Q: The target is a bacterial Fido domain-containing protein: MTEPRWLTAEEIKVAHERQLVRFGGPPGLRDENALESALGRSVNRWRYEDGDLASLAAAYAFGLARNDAFIDGNKRIAFVAMTLFLRLNNIAFLPDQAEATRMILGLAASEIDEDGLTRWIRDNWPAA

The starting binder is a nanobody, numbered sequentially along its chain: QWQLVESGGGLVQAGGSLRLSCTASGFTFRLNDMGWYRQTAGNEREWVAFIFDDGSAYYADSVKGRFTISRDNAKNTVYLQMNSLKPEDTAVYYCATRPALDLFNEMYWGQGTPVTVSS

Predicted structure:
């Protein structure tokens, strides 16, 4: 697999700010290292574990939903990051919103694991 | 049907205090986050304070130490205690809410209550 286009911390911060404009909530990055760790998860998976695009997107969502890097909007940015990553890599991932909500909330509550999210992304892959 | 009704606005001199109240109905108040925003003519709404369903509170830098947000789940009410008021605090103040467990529902807004701080 060709090396994917990666998300940067600056892109995530901008996307997070835009989410606050739409959805409300306090601004602020609680932990810069937690953000960097979340973003590094996908790169490390590709580098060392032979991940496909679905697994790399799931790694972004997992890291952002669980590392709690922002004061608010961690679940929302987790969803945005995985869909933005896929879009930047030419995958138009457009899931049902109710399903996406259940998956991301379940991920944050440890009711759904990263492999479960990966399977859901593969199951909802856009038609060729 | 969700409703948010703000009260407590008015005219006050600089250095004075006001307490805004926002009473909610039509939803399970304890499961929602609550916020206060303000808007001056010709400008976008500005975030002022936010209180999560668990009671954690956050403030804009411009109001830290002067304003306090609190909630009373038994009365379905969120408060904004505004102390040491400045003319720059003059605005229409809006109560706002969202479900704590949602990705896609935007904030729901009250009608606003005007606050004027005279020098």
């Amino acid at each position: 697999m060709t090396e994917p286009r990666w998300l940067t911390a600056e892109e995530i911060k901008v996307a997070h700010e835009r989410q606050l404009v739409r959805f409300g909530g306090p601004p602020g990055l609680r932990d810069e290292n937690a953000l960097e760790s979340a973003l590094g998860r996908s790169v490390n998976r590709w580098r060392y574990e032979d991940g496909d695009l679905a697994s790399l997107a799931a790694a972004y969502a997992f890291g952002l939903a669980r590392n709690d890097a922002f004061i608010d909007g961690n679940k929302r940015i987790a969803f945005v990051a995985m869909t933005l990553f896929l879009r930047l890599n030419n995958i138009a991932f457009l899931p049902d919103q109710a399903e996406a909500t259940r998956m991301i909330l379940g991920l944050a509550a440890s009711e759904i694991d990263e492999d479960g999210l990966t399977r859901w992304i593969r199951d909802n892959w856009p038609a060729a | 049907q969700w409703q948010l009704v703000e009260s407590g606005g008015g005219l006050v001199q600089a250095g004075g205090s006001l307490r805004l109240s926002c009473t909610a109905s039509g939803f399970t108040f304890r499961l929602n986050d609550m916020g206060w925003y303000r808007q001056t003519a010709g400008n976008e709404r500005e975030w002022v304070a936010f209180i999560f369903d668990d009671g954690s509170a956050y403030y804009a830098d411009s109001v830290k130490g002067r304003f306090t947000i609190s909630r009373d789940n038994a009365k379905n009410t969120v408060y904004l205690q505004m102390n040491s008021l400045k003319p720059e605090d003059t605005a229409v103040y809006y109560c706002a809410t969202r479900p704590a467990l949602d990705l896609f529902n935007e904030m729901y807004w009250g009608q606003g209550t005007p606050v004027t701080v005279s020098s």

A: All structures and binding effects here are computational predictions, with no experimental measurements behind them.

Q: The binder's F104, in CDR3, rests against the target's F79, Q97 and A100. Can I order F104->Y without worrying about losing binding?

A: No, predicted binding drops, so the starting design remains the template. Tyrosine still meets the target's F79 and Q97 but loses A100. Its added hydroxyl may be hard to accommodate on this largely nonpolar helical surface.

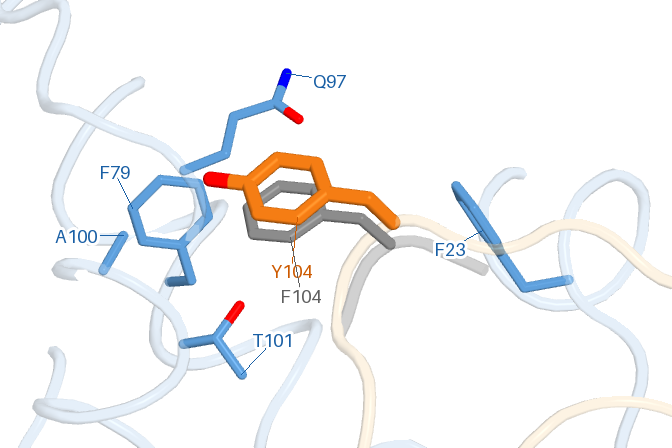
F104->Y near the target's F79, Q97 and A100, with the old side chain gray, the new one orange and target residues blue. Each close-up shows one of several predicted models, with close polar atoms joined by dashes; the text counts only contacts that most of the models share.

Q: R98 in CDR3 hydrogen-bonds to the backbone of the target's F23 and G24 and forms a salt bridge with its D72, but also lies near its positively charged R76. Would R98->H hurt the binder's grip?

A: Yes, it is predicted to weaken binding greatly, and R98 stays. The design has no reliable bound arrangement. Histidine is shorter and mostly neutral, so it probably cannot replace arginine's reach or charge pairing.

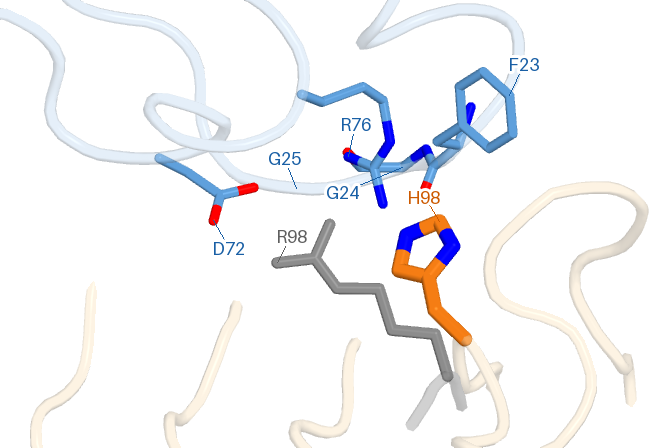
R98->H laid onto the template's pose, with the target's F23, G24, D72 and R76.

Q: F50 in CDR2 lies against the target's G25 and P26. Describe the change in predicted affinity resulting from F50->T.

A: Predicted affinity falls steeply, leaving the template unchanged. The binder can no longer be placed with confidence. An aromatic ring offers a broad face to a glycine-proline stretch, which a small, polar threonine likely cannot match.

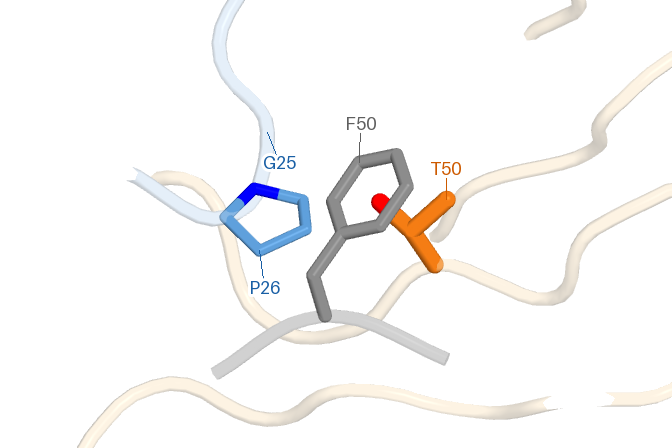
F50->T beside the target's G25 and P26.

Q: M107 in CDR3 touches the target's F23 and G24. Can I order M107->I without risking binding?

A: Yes, predicted binding improves greatly, and this design becomes the template. Isoleucine keeps both contacts, and its backbone gains a hydrogen bond with the backbone of the target's R22. Being beta-branched and less flexible than methionine, it may hold the chain in a shape suited to that pairing.

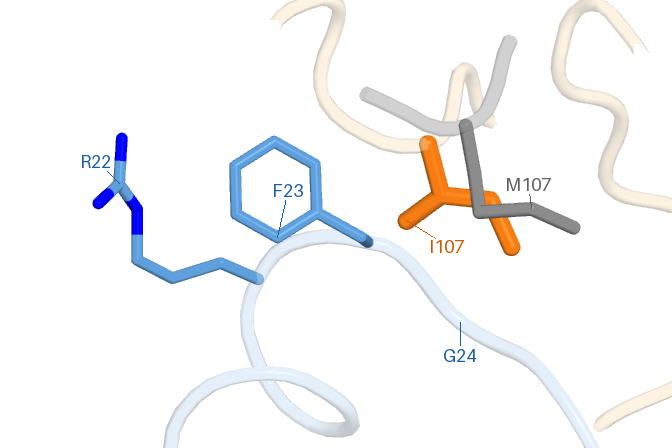
M107->I beside the target's R22, F23 and G24.

Q: Back at the binder's F50, which covers the target's G25 and P26, would F50->A loosen the grip?

A: Yes, modelled binding is much weaker, so F50 is retained. No dependable pose emerges. Alanine removes the ring without adding a polar group, which suggests that lost packing surface is the problem it shares with threonine.

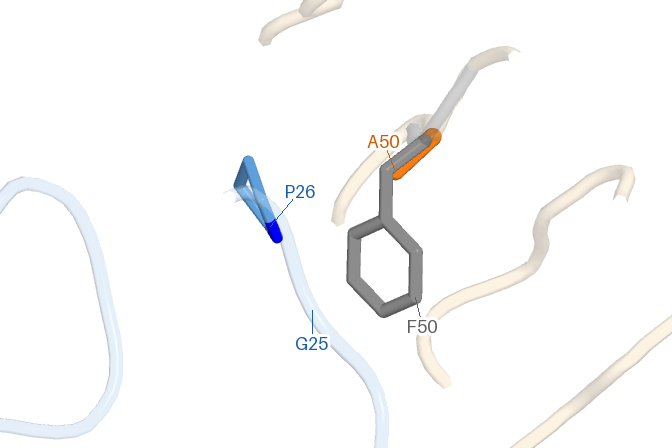
F50->A laid onto the template's pose, with the target's G25 and P26.

Q: D102 in CDR3 hydrogen-bonds through its backbone to the target's R76. How does predicted affinity change with D102->L?

A: It falls sharply, and the template keeps D102. The hydrogen bond disappears, and leucine only grazes the target's R76 and T101. Although the bond comes from the backbone, aspartate may support the loop shape that presents it, and its negative charge may suit the nearby arginine.

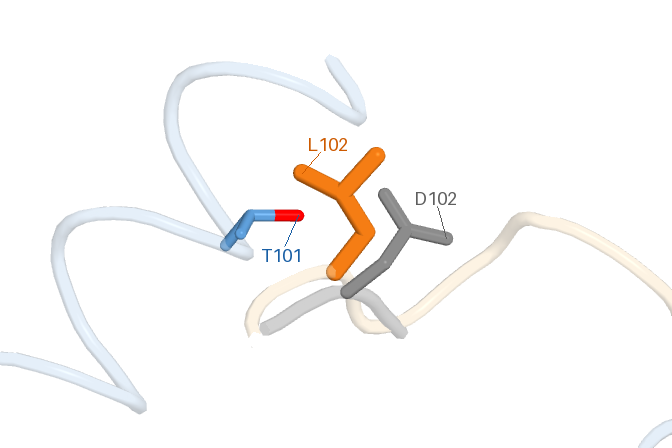
D102->L beside the target's T101.

Q: E106 in CDR3 sits against the target's R22 and F23 and forms a salt bridge with that arginine. Is E106->V safe to order?

A: No, binding is expected to drop, so E106 stays. Valine touches both target residues but cannot form the salt bridge. Losing that charge pair is the likely cost.

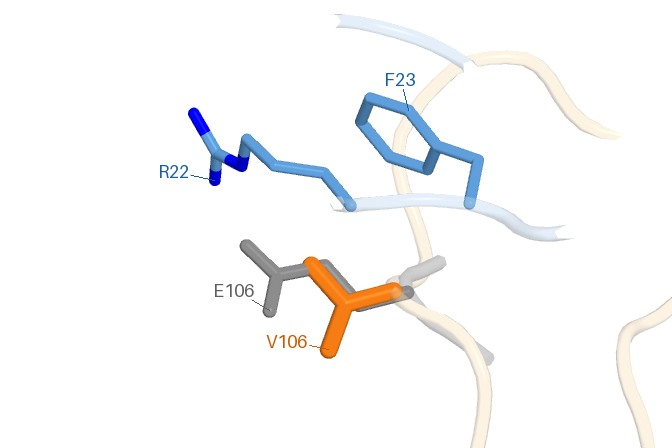
E106->V beside the target's R22 and F23.

Q: The template's I107 contacts the target's F23 and G24 and pairs backbone to backbone with its R22. Would I107->F hurt binding?

A: Yes, predicted binding weakens greatly, and I107 is kept. Phenylalanine still meets the target's F23 and G24, but the backbone pairing is gone, and the binder's R98 also loses its hydrogen bond to the target's F23. The bulkier ring may shift the neighboring chains out of alignment.

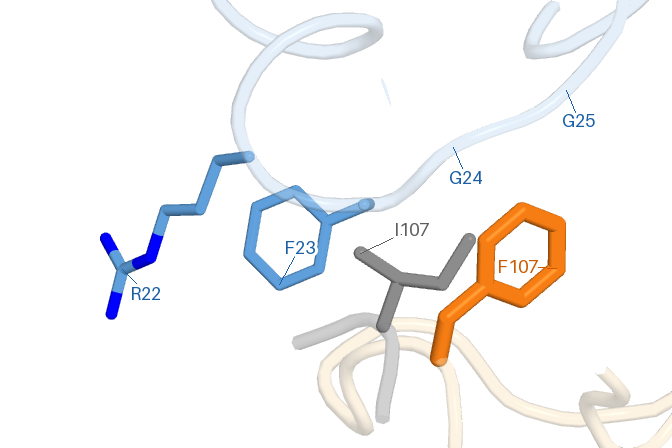
I107->F beside the target's R22, F23, G24 and G25.

Q: N105 in CDR3 only brushes the target's F23. Describe what N105->Q does to predicted affinity.

A: Predicted affinity rises, and the substitution joins M107->I in the template. Glutamine's contact with the target's F23 is just as marginal, so the contacts do not explain the gain.

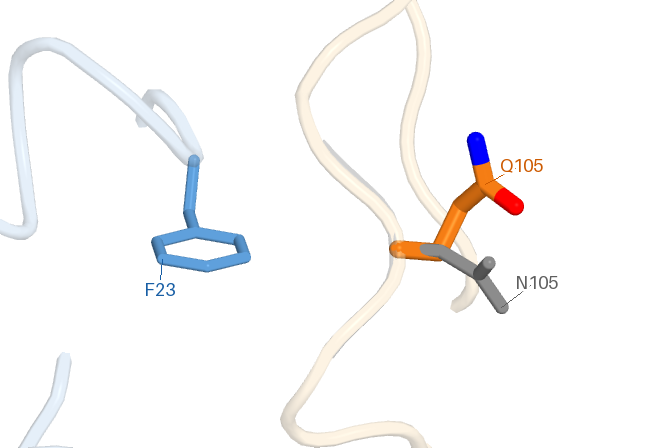
N105->Q beside the target's F23.

Q: The binder's F104 still lies against the target's F79, Q97 and A100. Can I order F104->L and expect to keep binding?

A: No, computed binding drops a long way, and F104 remains. The prediction gives no trustworthy placement for this design. Leucine is hydrophobic but smaller and not flat. Together with the tyrosine result, this suggests that the site prefers an aromatic ring with no polar tip.

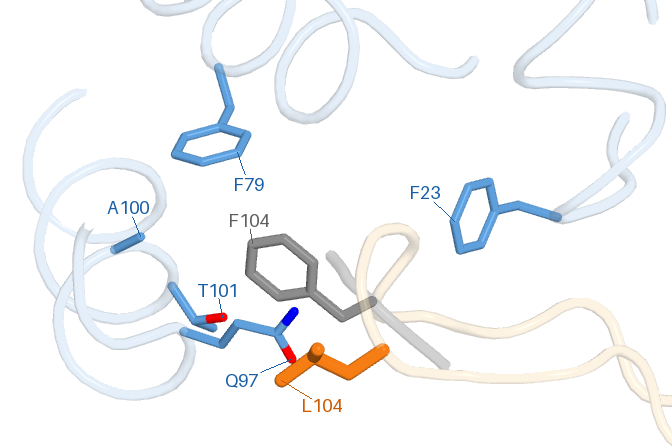
F104->L laid onto the template's pose, with the target's F79, Q97 and A100.

Q: The template's Q105 makes only glancing contact with the target's F23. Would Q105->R weaken the grip?

A: No, predicted binding holds about steady, and the template keeps Q105. Arginine also just skims the target's F23. With so little contact, there is probably room for a longer, charged side chain, though it brings no clear benefit.

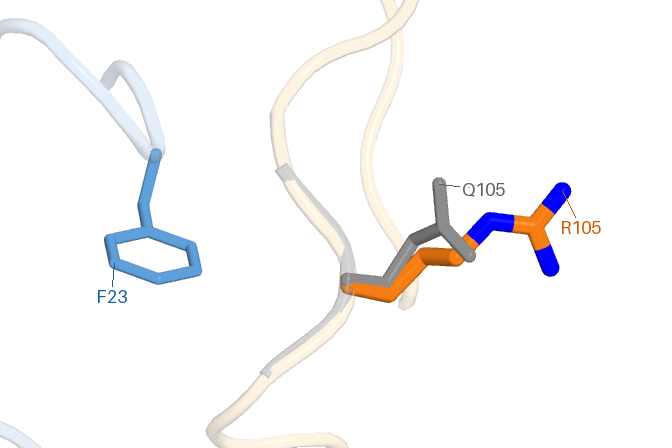
Q105->R beside the target's F23.

Q: Y58 in CDR2 leans on the target's P26 and I71. What happens to predicted affinity with Y58->F?

A: It falls steeply, so Y58 stays. The bound arrangement becomes uncertain, although only a hydroxyl is removed. That polar group may matter, but tyrosine shows no hydrogen bond to the target here, and the contacts leave the size of the loss unexplained.

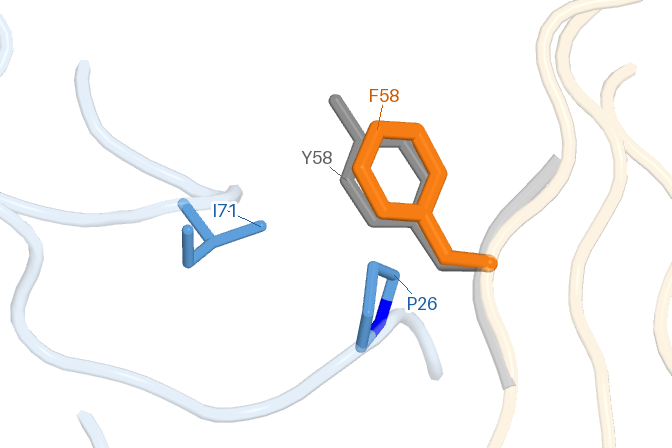
Y58->F laid onto the template's pose, with the target's P26 and I71.

Q: N32 in CDR1 has no consistent contact with the target. Can I order N32->H without worrying about binding?

A: Yes, binding is predicted to improve, and this design becomes the template. Histidine makes no lasting target contact either. An indirect effect on the binder's loops is possible, but the contacts offer no explanation.

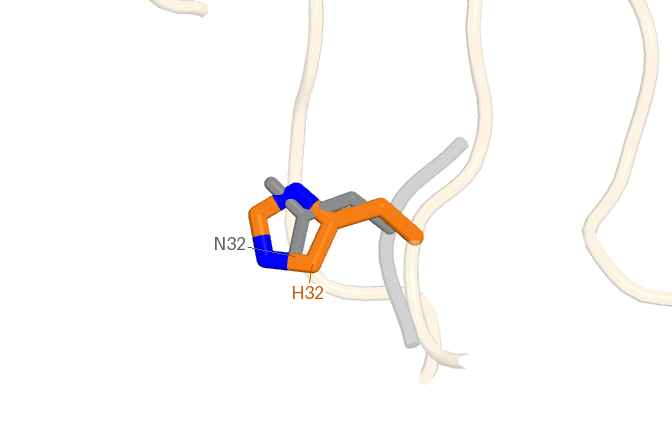
N32->H, with no target residue close enough to be drawn.

Q: Returning to the binder's Y58, against the target's P26 and I71, would Y58->W hurt the grip?

A: No, modelled binding stays about the same, and the template retains Y58. Tryptophan preserves both contacts. Like tyrosine, it is larger than phenylalanine and carries a polar group, and either feature might be why it is tolerated.

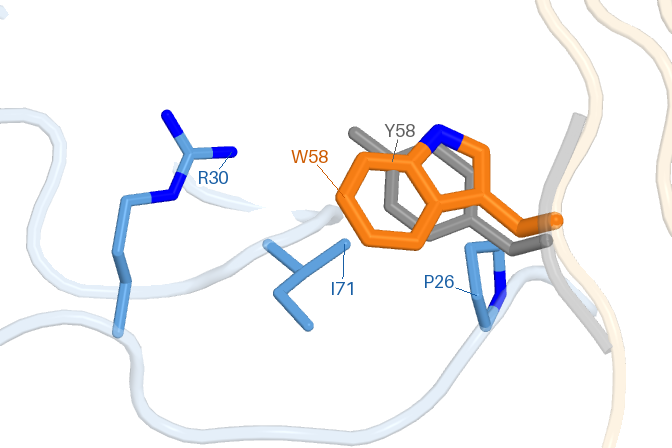
Y58->W beside the target's P26, R30 and I71.

Q: The binder's I107 has its backbone bond to the target's R22 and rests on the target's F23 and G24. Describe the change in predicted affinity from I107->Y.

A: Predicted affinity falls sharply, so I107 stays. Tyrosine keeps the backbone bond and both packing partners, so those contacts alone do not account for isoleucine's advantage. Since phenylalanine also fares poorly, the position probably suits a compact, branched side chain better than a ring.

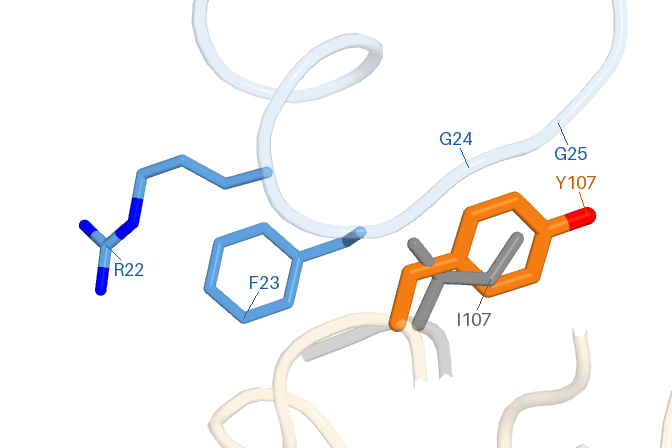
I107->Y beside the target's R22, F23, G24 and G25.

Q: Which design is best overall?

A: The one carrying N32->H, N105->Q and M107->I. It is predicted to bind far better than the starting nanobody, and its interface is modelled with confidence.

Its sequence is: QWQLVESGGGLVQAGGSLRLSCTASGFTFRLHDMGWYRQTAGNEREWVAFIFDDGSAYYADSVKGRFTISRDNAKNTVYLQMNSLKPEDTAVYYCATRPALDLFQEIYWGQGTPVTVSS

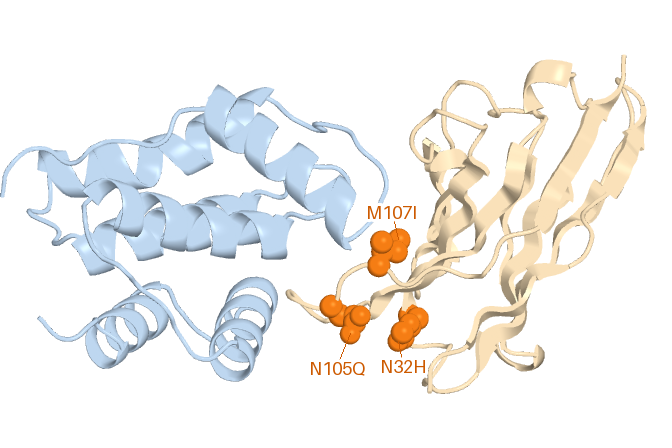
The whole final complex, with the target pale blue, the binder pale orange and the side chains from N32->H, N105->Q and M107->I as orange spheres.

Q: What does this target want from a binder?

A: The predictions favor aromatic side chains around the target's loop from G25 to P27. That means phenylalanine at binder position 50 and tyrosine or tryptophan at 58. The binder's Y37, W47 and F52 also meet this loop, though no substitution tests them.

In CDR3, they favor R98 to link the target's D72 with its F23 and G24 backbone, D102 next to the target's R76, and E106 to pair with the target's R22. Binder position 104 does best with phenylalanine against the target's helices, where the binder's untested L101 and L103 also sit, and position 107 does best with isoleucine. Away from the main contacts, the predictions prefer histidine at binder position 32 and glutamine or arginine at 105, for reasons that remain unclear.

In the binder, they argue against small residues at 50, phenylalanine at 58, histidine at 98, leucine or tyrosine at 104, aromatic rings at 107, and trading the acidic side chains at 102 and 106 for hydrophobic ones.